Engineer: What is the target?

Analyst: It is a phosphocarrier protein from Salisediminibacterium halotolerans, or possibly one domain of it.

Engineer: The target sequence is: MQLTVKTPIFGDNATKITEVAGKYPGKVLVKKDHWVVEAKSLLGLLALALQPGDTVEVELEGDVDNKVVDELVETGLFA

The starting antibody Fv is: VH: DVQLQESGPSLVKPSQTLSLTCSVTGDSINIGPWSWIRKFPGNRLEYMGFVLYDGTAIYNPSLKSRISITRDTSKNQYYLDLNSVTTEDTATYYCANLLFDYWGQGTLVTVSA VL: DIVLTQSPATLSVTPGNSVSLSCRASQSISSVLHWYQQKSHESPRLLIKYASTLMSGIPSRFSGSGSGTDFTLSINSVETEDFGMYFCQQDYGDTATFGGGTKLEIK

Structure prediction before any mutation:
Amino acid sequence: MQLTVKTPIFGDNATKITEVAGKYPGKVLVKKDHWVVEAKSLLGLLALALQPGDTVEVELEGDVDNKVVDELVETGLFA
Amino acid sequence: DVQLQESGPSLVKPSQTLSLTCSVTGDSINIGPWSWIRKFPGNRLEYMGFVLYDGTAIYNPSLKSRISITRDTSKNQYYLDLNSVTTEDTATYYCANLLFDYWGQGTLVTVSA
Amino acid sequence: DIVLTQSPATLSVTPGNSVSLSCRASQSISSVLHWYQQKSHESPRLLIKYASTLMSGIPSRFSGSGSGTDFTLSINSVETEDFGMYFCQQDYGDTATFGGGTKLEIK
């Protein structure tokens, strides 16, 4: 599932992502190039240095509902 | 291959500011976070905080009133300043990027009168 | 604050035997827990990320398991090079924290 970053991901907006992913017990993996981080990890998200126009792939693993992708878009941080 | 190297004083007097530099070679510090971690006598590790390439820093709340982590992307360096040190700040200080498992070799800083 | 409690503090083992090291979190951290090894006079080295993902170059005798609050690092057939300190670390919250460590030593 592919998303485009709309806003630089740092500070308070990175926390919005961790809160969305944290609602689910399964893994919410954010991939950029060869780098893979768990969306529940604030440090992991910041390490990706996501900027507007970047494309990421969201991969879900385990007990997590696909609606999490829609919830990430609803943050306004992704499209 | 990425290498991190700590530099700075090995001895600091109480009440002074401890200042350390981390030099990064083999990659840009544009990837974050760039962290400082310290190991106390007795092998306890403490995460101190990190800085991103844009200067955003997040600190361990226990240190927030006395810590500053900054960077200079043109020199590919980032810095630790720890104010008002006491003997309890004696530790080996590491610079690190925990996401990619990059660590410096560590530098022992002793705080003593 | 998310506190990580490691047990035992010291584990004495004869090479060739297998061991398990425990890390318990004060609240659920999902699988956002990592394991490090630190040998004498060396920097820490990441063994396992996200509870169970073995890092490239780490021997397959190392494995990790658990989620939520209880995590385990297992070493099958300990070798002499494995002695040293082992730390768990979480970054589920807005800062990272480390466990107190387990010293693995020769019996």

Where does it sit?

Analyst: Over a hydrophobic helical patch, including L43, L46 and A47, and the neighbouring strand from W35 to E38, with K40 and S41 in between. Numbering is sequential along each chain. Antibody residues carry VH or VL, and unlabelled ones are the target's. All structures and effects on binding here are inferred by computation, not observed.

Engineer: What happens with VH P33Q, VL S31Y and VL Y92L?

Analyst: Together they are predicted to be helpful. In CDR-H1, VH Q33 gives up proline's contact with L43 but keeps A47 and hydrogen-bonds to the backbone of L46. In CDR-L1, VL Y31 rests against K27, which serine hardly reached. In CDR-L3, VL L92 keeps the contact with K40. The new bond and fuller packing may both contribute, and this variant becomes the baseline.

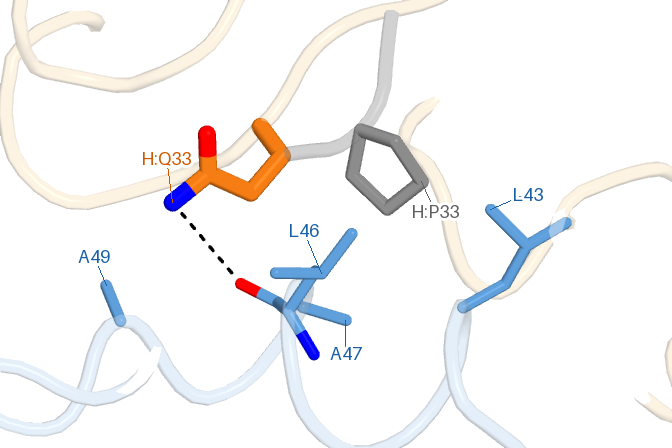
VH P33Q near L43, L46, A47 and A49, with the old side chain gray, the new one orange and target residues blue. Here and below, any dashes link polar atoms that lie close in one sampled model; the text follows the consensus of the predictions, so the two can differ.

Engineer: What about VL Y31K with VL D94I?

Analyst: That is expected to be a far weaker binder. In the baseline, VL Y31 lies against K27 and VL D94 against L42, but the variant cannot be placed reliably. Lysine beside K27 could be repelled, though that is conjecture. The baseline stays.

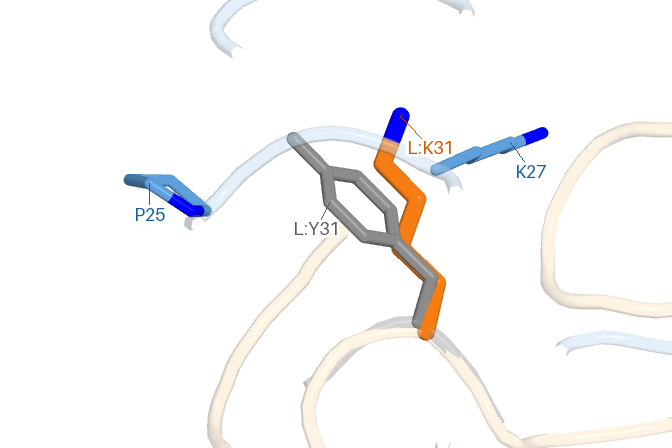
VL Y31K near P25 and K27, with the variant laid onto the baseline's pose.

Engineer: And VL L92M with VL G93L?

Analyst: The pair is predicted to be harmless, with no clear gain. The backbone hydrogen bond to L42 shifts from VL G93 to VL M92, which still contacts K40, while VL L93 only grazes L42 and L43. This looks like an even trade, and neither change is kept.

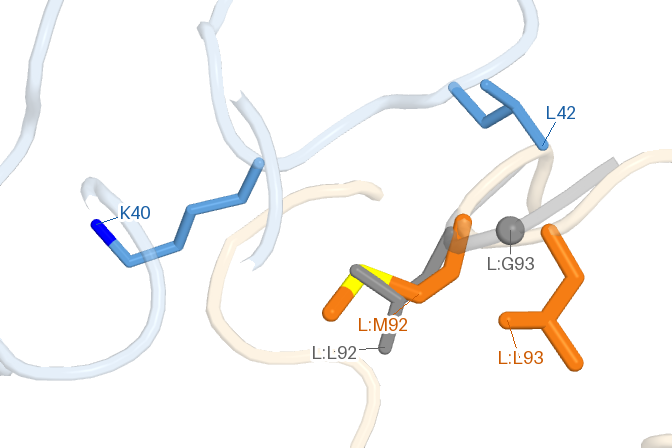
VL L92M and VL G93L beside K40 and L42.

Engineer: How do VH Y53Q and VL Y50F fare?

Analyst: They are expected to hurt. In CDR-H2, VH Y53 lies against A49 and Q51 and hydrogen-bonds to Q51, whereas glutamine makes only glancing contact. In CDR-L2, VL F50 still covers V37 and adds V36, but lacks tyrosine's hydroxyl, and the bonds to K27 and the E38 backbone disappear. Either loss could matter, and the baseline holds.

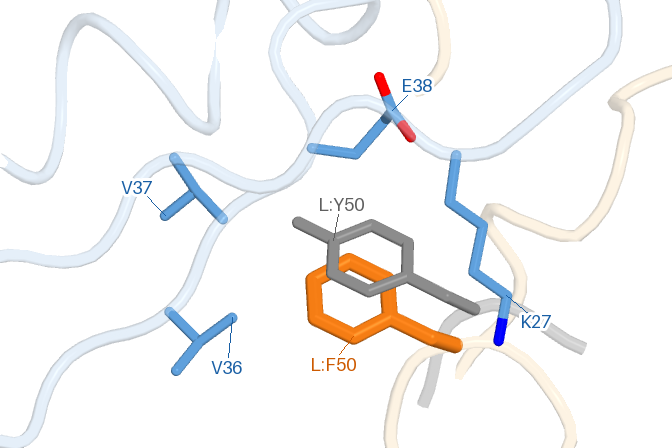
VL Y50F beside K27, V36, V37 and E38.

Engineer: What do VH D101E and VL D94L do?

Analyst: This variant is expected to be a stronger binder. In CDR-H3, the longer VH E101 reaches W35, which aspartate only brushed. VL L94 keeps the contact with L42, and a hydrocarbon plausibly suits that leucine better than a charge does. VL L92 also gains a backbone bond with L42, although VL D91 loses a bond to S41. Both changes enter the baseline.

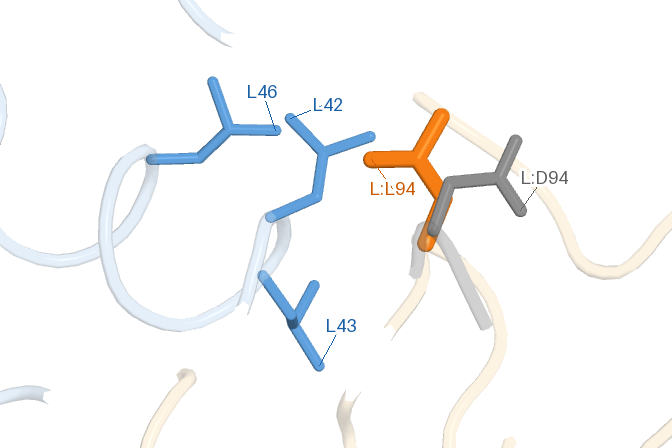
VL D94L beside L42, L43 and L46.

Engineer: Suppose we take VH Y53N and VL Y50D?

Analyst: That is predicted to be very harmful. VH N53 scarcely reaches A49 and Q51. VL D50 keeps a backbone bond to K27 but loses tyrosine's packing on V37 and E38 and its bond to the E38 backbone. Short polar groups probably cannot replace the rings, and aspartate may also repel E38. Both tyrosines stay.

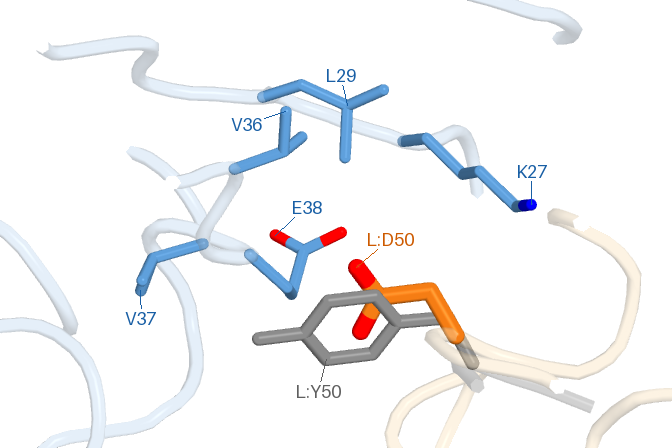
VL Y50D near K27, L29, V36, V37 and E38.

Engineer: What about VH Q33E, VH L99N and VL L94I?

Analyst: They are expected to hurt badly. VH E33 loses glutamine's hydrogen bond, now to the A47 backbone, as fits a carboxylate that cannot donate to a carbonyl. VH L99 spans W35, V37 and A47, while asparagine merely skims V37. VL I94 still meets L42, so the VH changes are the likelier causes. None is kept.

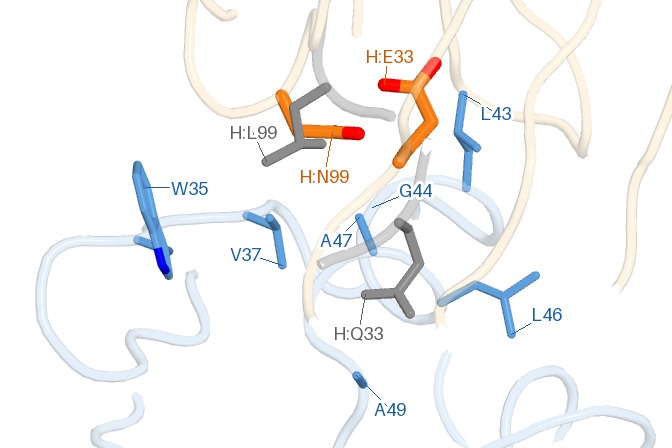
VH L99N and VH Q33E near W35, V37, L43, L46 and A47.

Engineer: And VL D91S with VL L92Y?

Analyst: A weaker binder is expected. VL S91 retains aspartate's contacts with S41 and L43 and adds a hydrogen bond to S41. VL Y92 keeps the backbone bond with L42 but loses leucine's packing on K40, and VL Y31 slips off G26. Those losses may outweigh the added bond, and the baseline is unchanged.

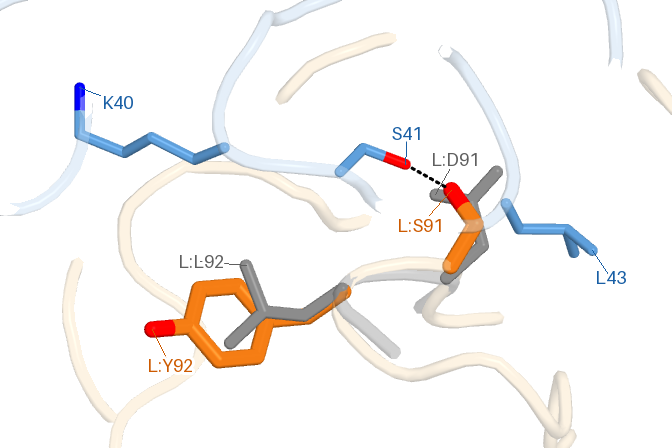
VL D91S and VL L92Y beside K40, S41 and L43.

Engineer: What comes of VH L98F, VL Y31L and VL L94F?

Analyst: The combination is predicted to be very harmful. VH F98 keeps A47 but leaves L43 and L46 for W35, V37 and G44, while VH L99 loses W35 and V37. The ring seems to displace its neighbour. VL L31 trades G26 for E38, and VL F94 adds L46 to its L42 contact. Blame cannot be assigned to one change, and all are dropped.

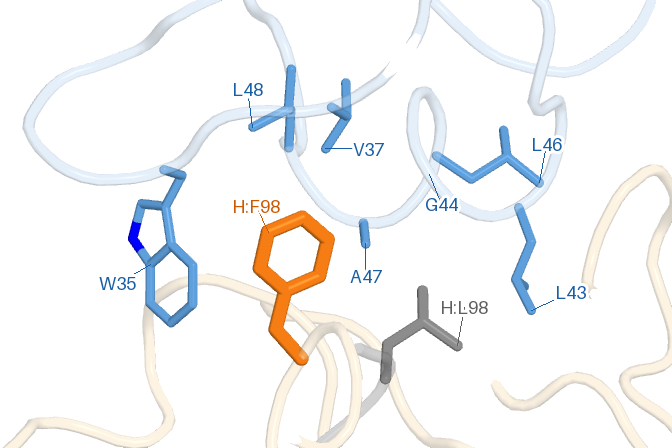
VH L98F among W35, V37, L43, G44, L46 and A47.

Engineer: How about VH E101K and VL Y50M?

Analyst: Expect a much weaker binder. VH K101 still lies on W35, though with the charge reversed. VL M50 touches L29 and V36 as well as V37 and E38, but tyrosine's hydrogen bonds are gone. Wider hydrophobic contact may not replace those bonds, or the new charge may be at fault. The baseline remains.

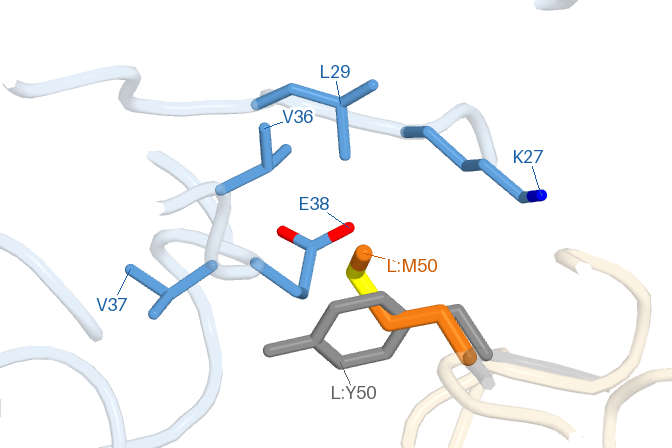
VL Y50M beside K27, L29, V36, V37 and E38.

Engineer: What if VL Y31S accompanies VL L92Y?

Analyst: These returns to the starting residues are expected to hurt. VL S31 loses the ring's packing on G26 and K27, and VL Y92 has little hold on K40 or L42. That suggests at least one of the earlier changes here is useful, and both stay in the baseline.

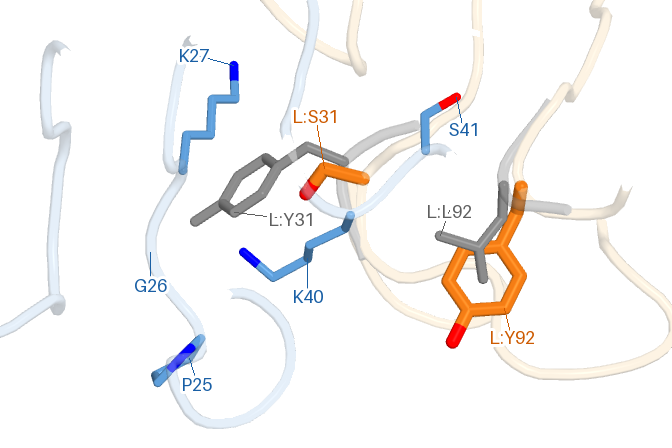
VL L92Y and VL Y31S near G26, K27, K40 and S41.

Engineer: And VL S30L, VL Y31W and VL S52G?

Analyst: The prediction is that they are harmful. VL L30 meets K40 as serine did. VL W31 keeps G26 and K27, adds E38 and K40, and hydrogen-bonds to E38. However, VL G52 loses serine's faint touch on K27, VL Y50 its bond to K27, and VL L92 its packing on K40. The added bulk may crowd out existing contacts. None carries forward.

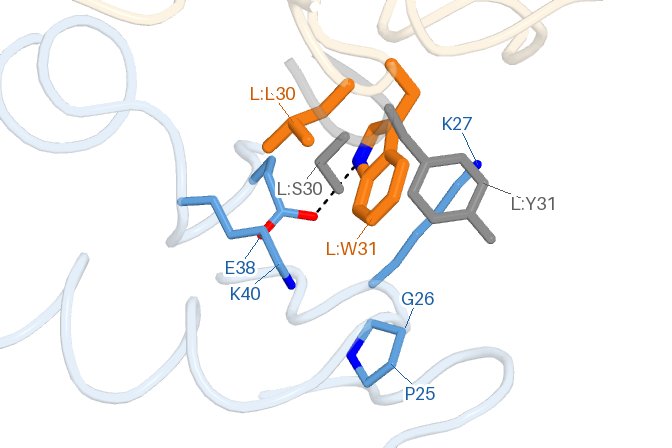
VL Y31W and VL S30L near G26, K27, E38 and K40.

Engineer: What about VH E101G with VL L92Y?

Analyst: That is expected to hurt greatly. VH G101 has no side chain to lay on W35, though VH F100 picks up that contact. VH L98 loses L43 and L46, so glycine may loosen CDR-H3. VL Y92 again gives up the hold on K40 and L42. The baseline stands.

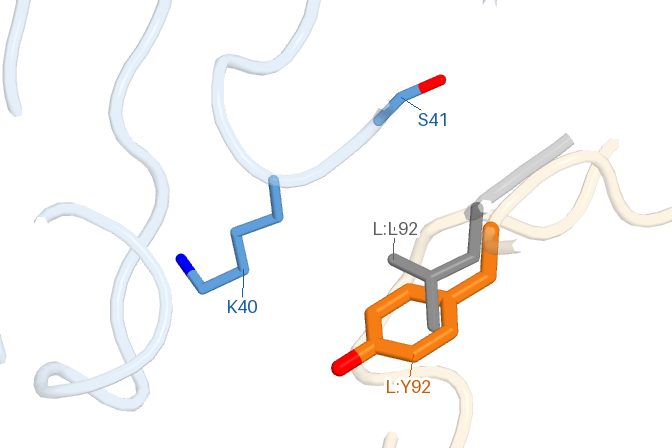
VL L92Y beside K40 and S41.

Engineer: How does VH G32L with VL D91S turn out?

Analyst: It is predicted to be helpful. Neither glycine nor leucine at VH 32 makes lasting target contact, but neighbouring VH I31 now meets W35, perhaps because CDR-H1 is reshaped. VL S91 keeps the backbone bond to S41 and the packing on L43 while removing a charge beside that leucine. Either effect could count, and this becomes the baseline.

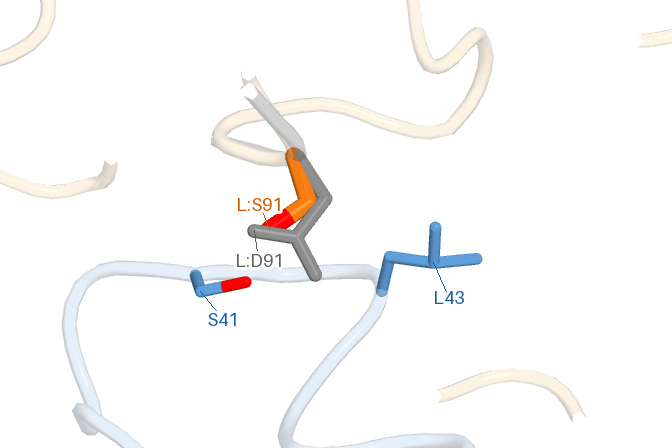
VL D91S beside S41 and L43.

Engineer: What about VH Y53W with VL L92Y?

Analyst: The result is expected to be a weaker binder. VH W53 covers F10, A49 and Q51, as tyrosine now does, but loses the hydrogen bond to Q51. VL Y92 again sits only loosely by K40 and L42. Either loss could explain it, and neither change is adopted.

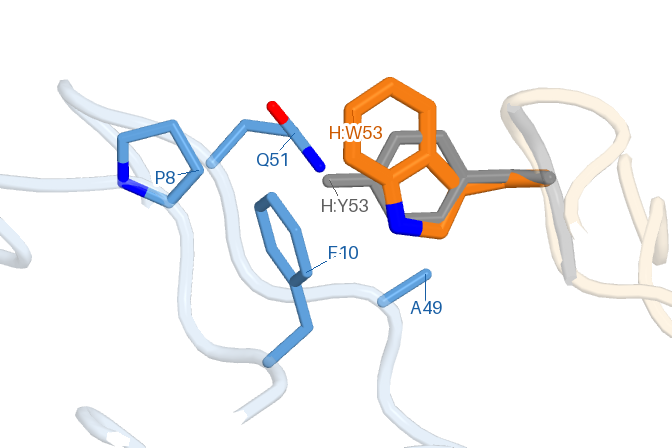
VH Y53W near P8, F10, A49 and Q51.

Engineer: And VH Y53W, VL L92Y and VL L94E together?

Analyst: These are also predicted to be harmful. VH W53 keeps F10 and Q51 but loses A49 and the Q51 bond, and VL Y92 loosens as before. VL E94 hardly meets L42, consistent with a charge suiting that surface poorly, though its own cost is unclear. The baseline stays.

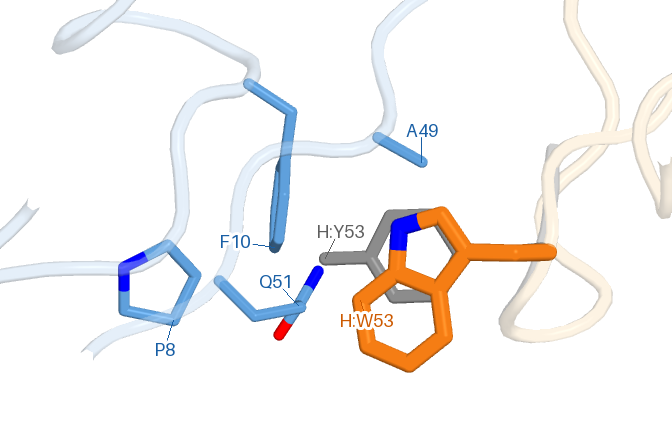
VH Y53W in this variant, near P8, F10, A49 and Q51.

Engineer: What do VH L99D, VL L92Y and VL A96P do?

Analyst: They are expected to hurt severely. VH D99 keeps A47 but loses W35 and V37, and probably places a charge against hydrophobic surface. VL Y92 again weakens the contacts with K40 and L42. VL P96 packs against L43, which alanine only grazed, but VH F100 loses that contact. All are dropped.

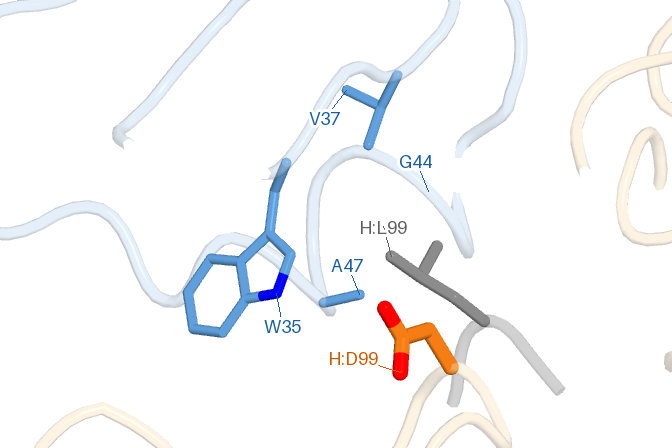
VH L99D near W35, V37, G44 and A47.

Engineer: Which design is best overall?

Analyst: The one carrying VH G32L, VH P33Q, VH D101E, VL S31Y, VL D91S, VL Y92L and VL D94L. It is expected to be a much stronger binder than the start, with moderate confidence in the modelled interface.

Its sequence is: VH: DVQLQESGPSLVKPSQTLSLTCSVTGDSINILQWSWIRKFPGNRLEYMGFVLYDGTAIYNPSLKSRISITRDTSKNQYYLDLNSVTTEDTATYYCANLLFEYWGQGTLVTVSA VL: DIVLTQSPATLSVTPGNSVSLSCRASQSISYVLHWYQQKSHESPRLLIKYASTLMSGIPSRFSGSGSGTDFTLSINSVETEDFGMYFCQQSLGLTATFGGGTKLEIK

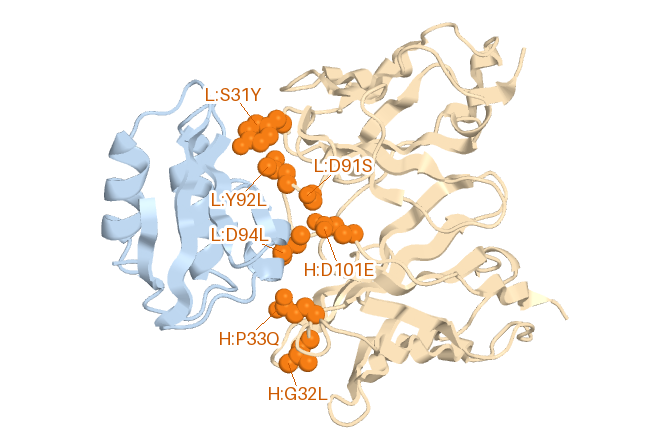
The whole final complex, with the target pale blue, the binder pale orange and side chains that differ from the start as orange spheres.

Engineer: So what does this target want from a binder?

Analyst: The predictions favor a hydrophobic centre, with leucines at VH 98 and VH 99 covering W35, V37, L43, L46 and A47, and leucines at VL 92 and VL 94 against K40 and L42. Around it, they favor side chains that pack and hydrogen-bond: VH Q33 to the backbone of L46 and A47, VH Y53 to Q51, and VL Y50 to the E38 backbone. VL Y31 covers G26 and K27, VH E101 reaches W35, and the small, neutral VL S91 sits by S41 and L43, with VH L32 perhaps helping indirectly.

They disfavor polar replacements at VH 99, replacing the three tyrosines, lysine or glycine at VH 101, tyrosine at VL 92, and bulkier rings that gain contacts at their neighbours' expense. Every variant combines changes, so each preference for a single position remains an inference.